Substitutions in a nanobody against a DUF1320 domain-containing protein

The target was a DUF1320 domain-containing protein from a Nitrososphaeria archaeon, or possibly one domain of it.

Target sequence: MYVRYASKSMVIERLVPNPSERLEFENIYGADIESKLQAADAFIDAMLQGYVDVPLNDPPRILMEAAADCAAALFLFDRKDVESARELMARCEKLVEVFRSRFRYFGLAGATE

Starting nanobody, with both chains numbered sequentially as shown: QVQLQESGGGLVQAGGSLRLSCAASGSTSRIRDMGWYRQAPGKQRELVAVIMVDGPKYADSVKGRFTISRDNAKNTVYLQMDSLRPEDTAVYYCNARAFGLSTRSYWGQGTQVTVSS

Nothing was measured at the bench; all structures and effects on binding were a model's predictions.

1. The first variant changed the nanobody's Met52 to Tyr and Arg104 to Gln, and was a poorer predicted binder than the start. Met52, in CDR2, had rested against the target's Tyr29, while Arg104, in CDR3, had no stable partner. The variant could not be placed reliably on the target, so no new contacts explained the loss. The start remained the working design.

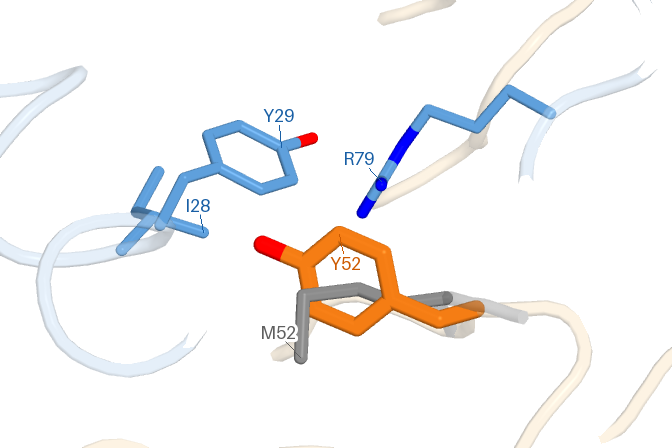
Met52 to Tyr, overlaid on the earlier pose near target Ile28, Tyr29 and Arg79, with the old side chain gray, the new one orange and target residues blue. Each close-up shows one of several predicted models, with close polar atoms joined by dashes; the text follows the consensus of the predictions, so the two can differ.

2. Asp54 to Tyr with Phe99 to Tyr was inferior by the score. Asp54, in CDR2, had sat near the like charge of target Asp32. Phe99, in CDR3, had nestled among target Phe25, Tyr29, Phe75, Leu76 and Arg79. A hydroxyl may have suited that largely hydrophobic site badly, but the pose was uncertain and neither substitution was tested alone.

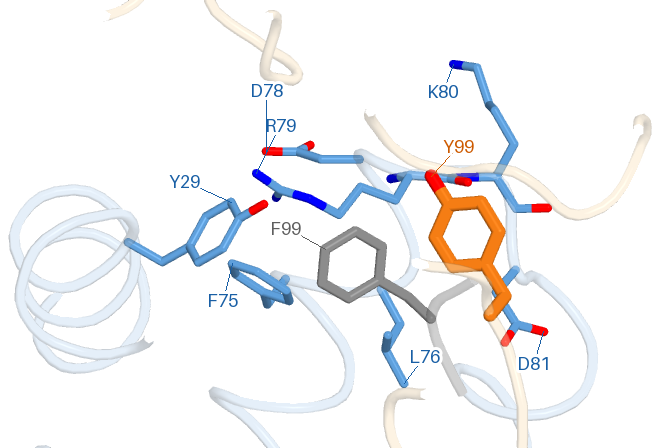
Phe99 to Tyr, overlaid on the earlier pose among target residues including Tyr29, Phe75, Leu76 and Arg79.

3. With Arg97 to Phe and Phe99 to Trp, both in CDR3, the model judged the nanobody less likely to bind. Arg97 had formed a salt bridge with target Glu24 and touched target Tyr29. Phenylalanine could not keep that bridge, and tryptophan may have been too large for Phe99's site, though no dependable pose emerged to show this.

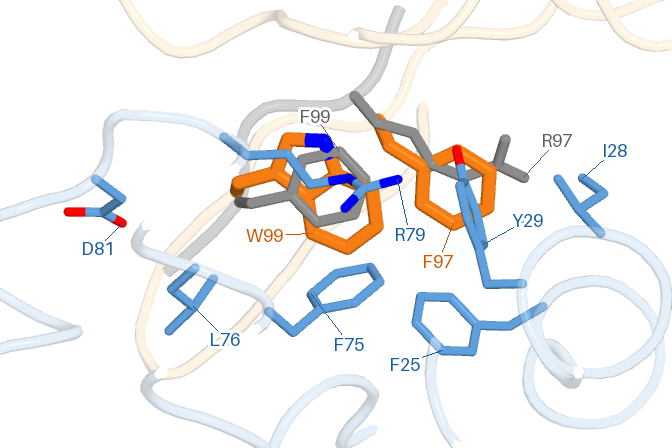
Phe99 to Trp and Arg97 to Phe, with target residues including Phe25, Tyr29, Phe75 and Arg79.

4. Val50 to Tyr, Met52 to Tyr and Arg97 to Tyr together gave a poorer predicted binder. Val50, in CDR2, had only grazed target Ile28, while the other two had leaned on target Tyr29. Three large rings might have crowded this patch, but the variant's placement was too uncertain to tell.

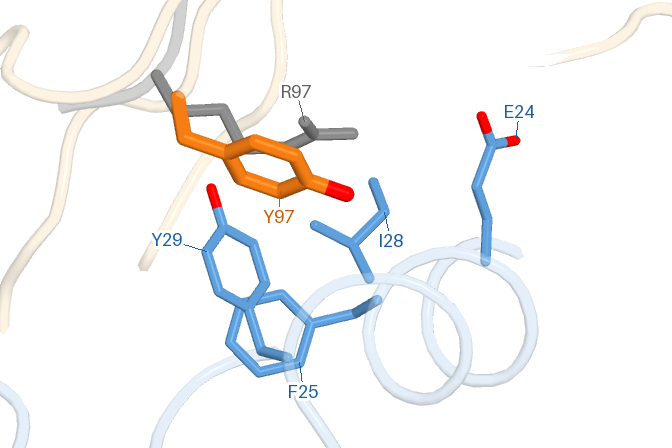
Arg97 to Tyr beside target Glu24, Phe25, Ile28 and Tyr29.

5. Val50 to Tyr, Arg97 to Tyr and Leu101 to Gly made a far better predicted binder, which became the working design. Tyr50 lay against target Ile28, and Tyr97 exchanged the salt bridge for packing across target Phe25, Ile28 and Tyr29. In CDR3, Gly101 gave up leucine's contacts with target Ser84 and Leu88 and hydrogen-bonded through its backbone to target Asp81. Framework Tyr37 switched from target Glu24 to Ile28. Fuller burial of the hydrophobic patch probably helped, though no single substitution could take the credit.

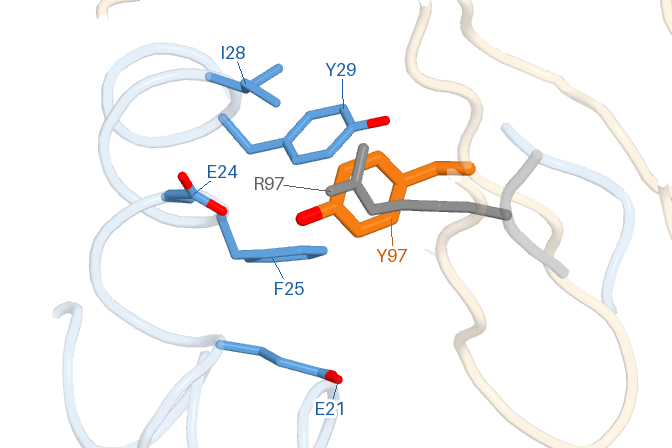
Arg97 to Tyr with target Glu21, Glu24, Phe25, Ile28 and Tyr29.

6. Combining Arg30 to Lys, Asp54 to Asn and Tyr97 to Arg was far inferior by the score. Arg30, in CDR1, had no lasting contact in the working design, and Asn54 removed a negative charge near target Asp32. The loss of Tyr97's ring from the hydrophobic patch seemed the likeliest cause, although there was no trustworthy pose to check.

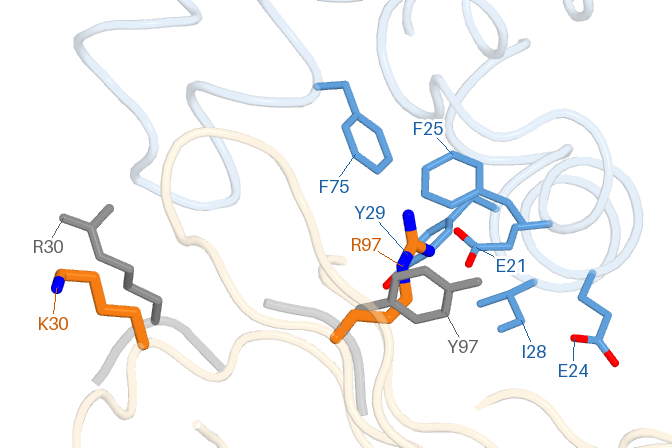
Tyr97 to Arg and Arg30 to Lys, overlaid on the earlier pose, with target residues including Glu24, Phe25, Ile28 and Tyr29.

7. Tyr50 to Gly with Gly101 to Asn left the nanobody far less likely to bind, by the model. Gly50 had no side chain to cover target Ile28, and asparagine may have disfavored the backbone shape that let Gly101 reach target Asp81. The complex was not predicted with confidence, and either substitution could have been responsible.

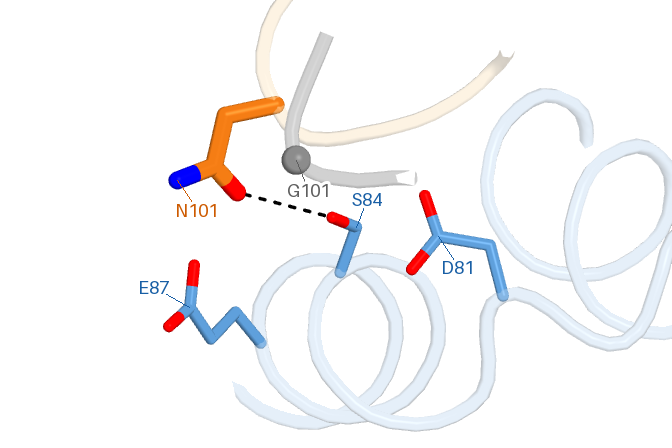
Gly101 to Asn near target Asp81, Ser84 and Glu87.

8. Met52 to Tyr and Arg104 to Gln, applied to the current working design, proved superior by the score and were carried forward. Methionine had touched only target Tyr29; Tyr52 also pressed against target Ile28 and hydrogen-bonded to its backbone. Gln104, like arginine, found no regular partner. Framework Tyr37 gained a hydrogen bond to target Asn27 and the binder's Asp54 no longer sat near target Asp32, although its Lys57 and Gly100 each lost a hydrogen bond. The same pair had hurt the starting design, so its value depended on the surrounding sequence.

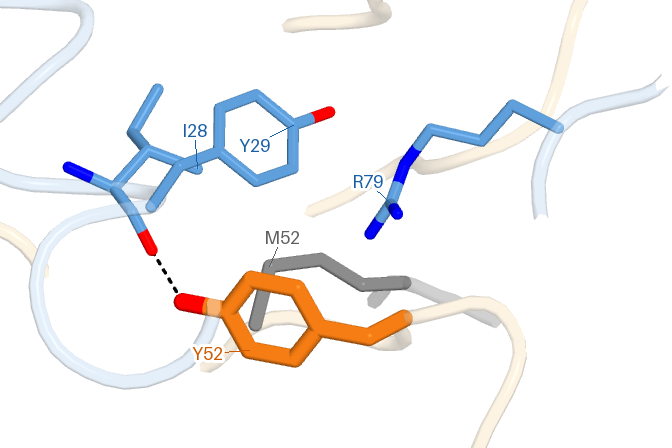
Met52 to Tyr beside target Ile28, Tyr29 and Arg79.

9. Tyr52 to Ile with Gly101 to Arg produced a much poorer predicted binder. Ile52 still touched target Tyr29 but lost both the packing and the hydrogen bond at target Ile28. Arg101 formed a salt bridge with target Glu87 in place of the backbone bond to target Asp81. The new charge pair apparently did not repay these losses.

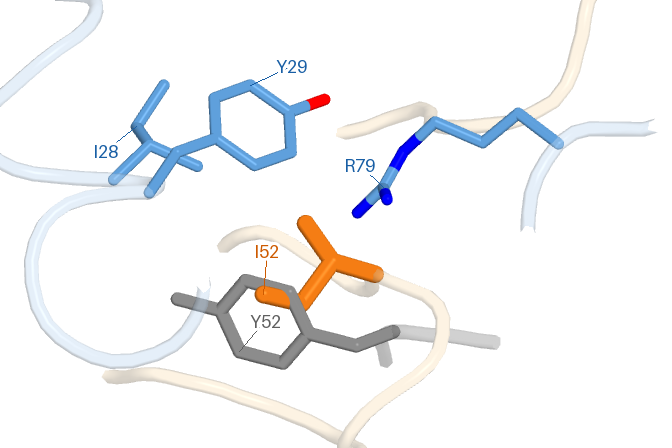
Tyr52 to Ile beside target Ile28, Tyr29 and Arg79.

10. The variant with Tyr50 to Arg and Ser102 to Thr was far inferior by the score. Arg50 kept contact with target Ile28 and added a hydrogen bond to target Tyr29. In CDR3, Ser102 had brushed target Asp81, whereas Thr102 held no steady contact. With other hydrogen bonds also gained, the contacts did not readily explain the drop; placing a charge against a hydrophobic surface may have been costly.

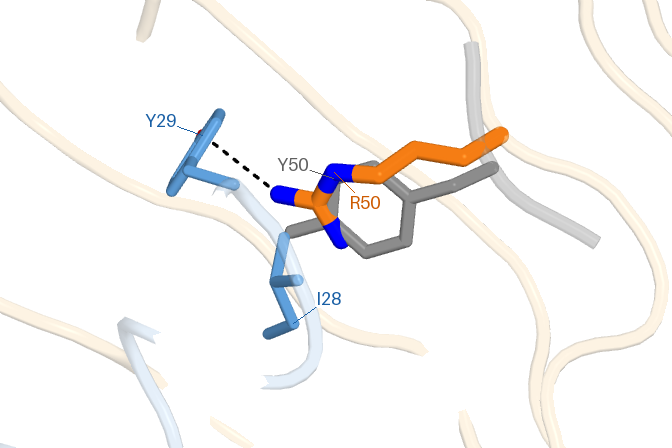
Tyr50 to Arg next to target Ile28 and Tyr29.

11. Arg30 to Lys and Tyr52 to Lys made the nanobody more likely to bind, by the model, and both entered the working design. Lys52 preserved the packing against target Ile28 and Tyr29 and the hydrogen bond to Ile28's backbone, and added a salt bridge with target Asp32. Its hydrocarbon stem and charged tip plausibly suited a hydrophobic patch with an acidic edge. Binder position 30 had no stable contact before or after. The gain came despite the binder's Asp54 now lying near target Asp32 and Asp78.

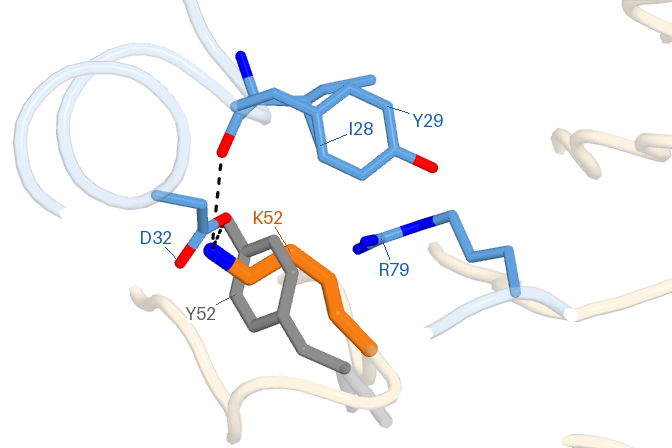
Tyr52 to Lys with target Ile28, Tyr29, Asp32 and Arg79.

12. Tyr50 to Lys with Thr103 to Ser was a far poorer predicted binder. Thr103, in CDR3, had hydrogen-bonded to the backbone of target Leu15 and touched target Phe25. Serine kept the hydroxyl but lacked the methyl group, while lysine replaced the ring over target Ile28 with a charged chain. Both may have weakened hydrophobic packing, though the model settled on no clear pose.

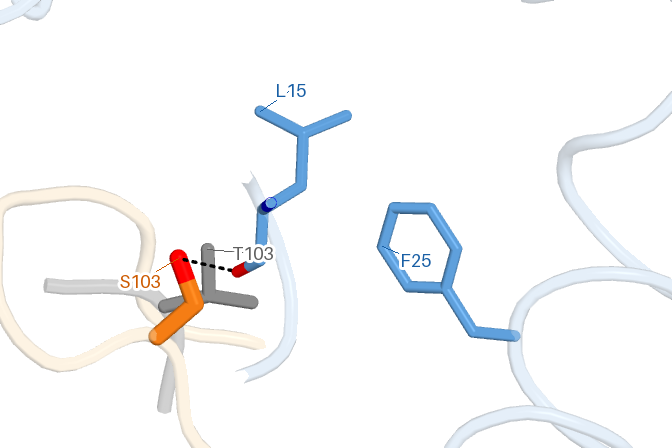
Thr103 to Ser near target Leu15 and Phe25.

13. After Val53 to Asp and Gly101 to Val, the model rated binding far less likely. Val53, in CDR2, had rested against target Asp78 and Arg79; aspartate scarcely reached Asp78, perhaps because of charge repulsion. Val101 contacted target Ser84 through packing and a backbone hydrogen bond, leaving target Asp81. The binder's Lys52 also lost its hydrogen bond to target Ile28.

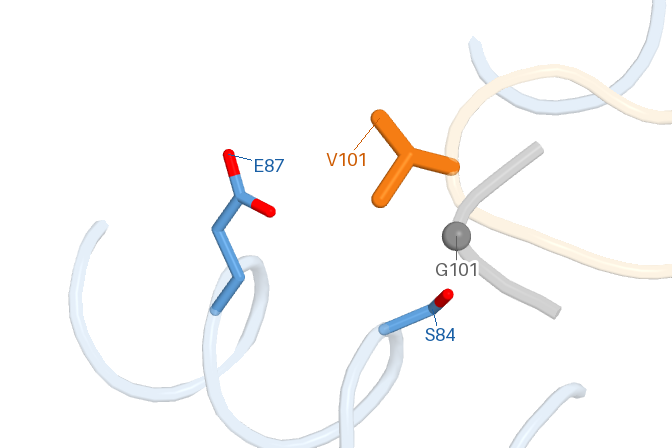
Gly101 to Val near target Ser84 and Glu87, with the old binder overlaid on the new pose.

14. Tyr50 to Val and Lys52 to Met, which restored two starting residues, were together far inferior by the score. Val50 no longer held target Ile28. Met52 kept only target Tyr29, losing the contacts with target Ile28 and Asp32, and the binder's Asp54 lost a salt bridge with target Arg79. This suggested that the grip of CDR2 mattered even with CDR3 unchanged.

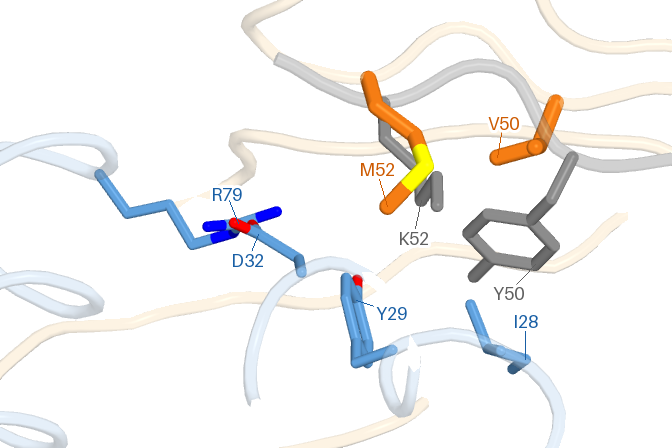
Lys52 to Met and Tyr50 to Val with target Ile28, Tyr29, Asp32 and Arg79.

15. Asp33 to Tyr, Tyr50 to Met and Val53 to Tyr yielded a much poorer predicted binder. Asp33, in CDR1, had touched and hydrogen-bonded to target Tyr29 and formed a salt bridge with target Arg79. The variant removed that charge and the ring at position 50, and added bulk near target Asp78 and Arg79. Any of these could have hurt, and its pose was unresolved.

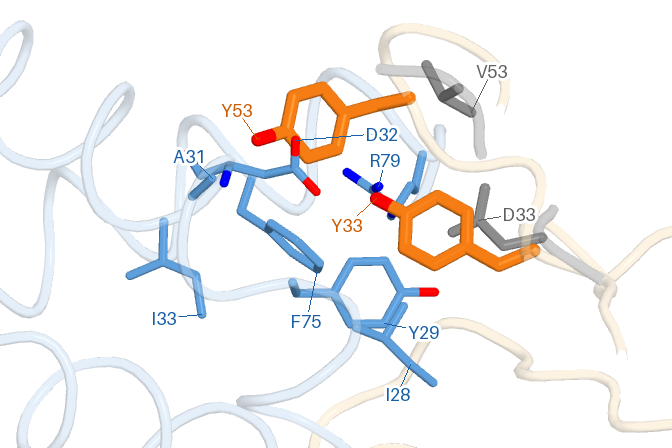
Val53 to Tyr and Asp33 to Tyr, overlaid on the earlier pose, with target residues including Tyr29, Asp32, Phe75 and Arg79.

16. With Asp33 to Leu and Gly101 to His, the nanobody was far less likely to bind, by the model. Leucine, though similar to aspartate in shape, could not make its polar bonds to target Tyr29 and Arg79. Histidine may have disturbed the backbone contact with target Asp81. No reliable placement was found to distinguish these explanations.

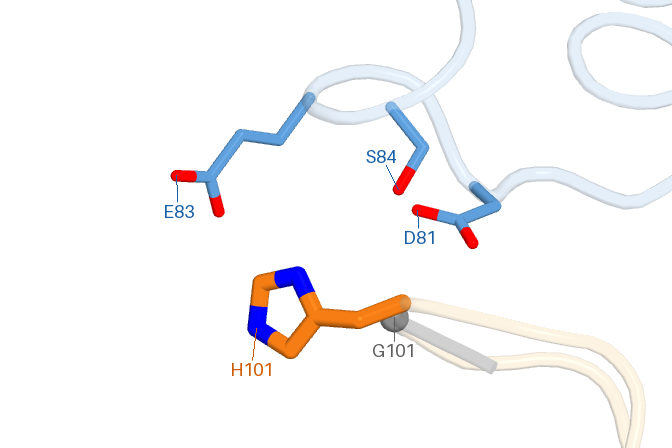
Gly101 to His near target Asp81, Glu83 and Ser84.

The best design overall was variant 11, a far better predicted binder than the start, with a confidently modelled interface. It carried Arg30 to Lys, Val50 to Tyr, Met52 to Lys, Arg97 to Tyr, Leu101 to Gly and Arg104 to Gln.

Final sequence: QVQLQESGGGLVQAGGSLRLSCAASGSTSKIRDMGWYRQAPGKQRELVAYIKVDGPKYADSVKGRFTISRDNAKNTVYLQMDSLRPEDTAVYYCNAYAFGGSTQSYWGQGTQVTVSS

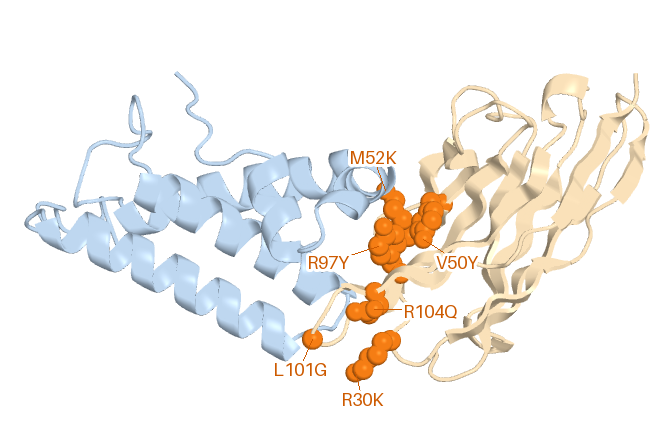
The whole final complex, with the target pale blue, the binder pale orange and side chains that differ from the start as orange spheres.

The predictions favored a binder that covered the target's Phe25, Ile28 and Tyr29 with aromatic rings, supplied by Tyr50, Tyr97 and Phe99. Around that core they favored complementary charges: binder Lys52 against target Asp32, and binder Asp33 against target Arg79. The better residues at binder position 52 could both pack against target Ile28 and hydrogen-bond to its backbone. The best design also held a compact Val53 beside target Asp78, Thr103 between target Leu15 and Phe25, and Gly101 with its backbone bonded to target Asp81.

The predictions disfavored every variant that replaced the binder's Tyr50, Gly101 or Asp33, enlarged its Phe99 or put an acid at position 53. Since substitutions always came in groups, these were patterns across variants and not isolated effects. New salt bridges and hydrogen bonds were not enough in themselves; the favored designs combined them with aromatic cover of the hydrophobic patch.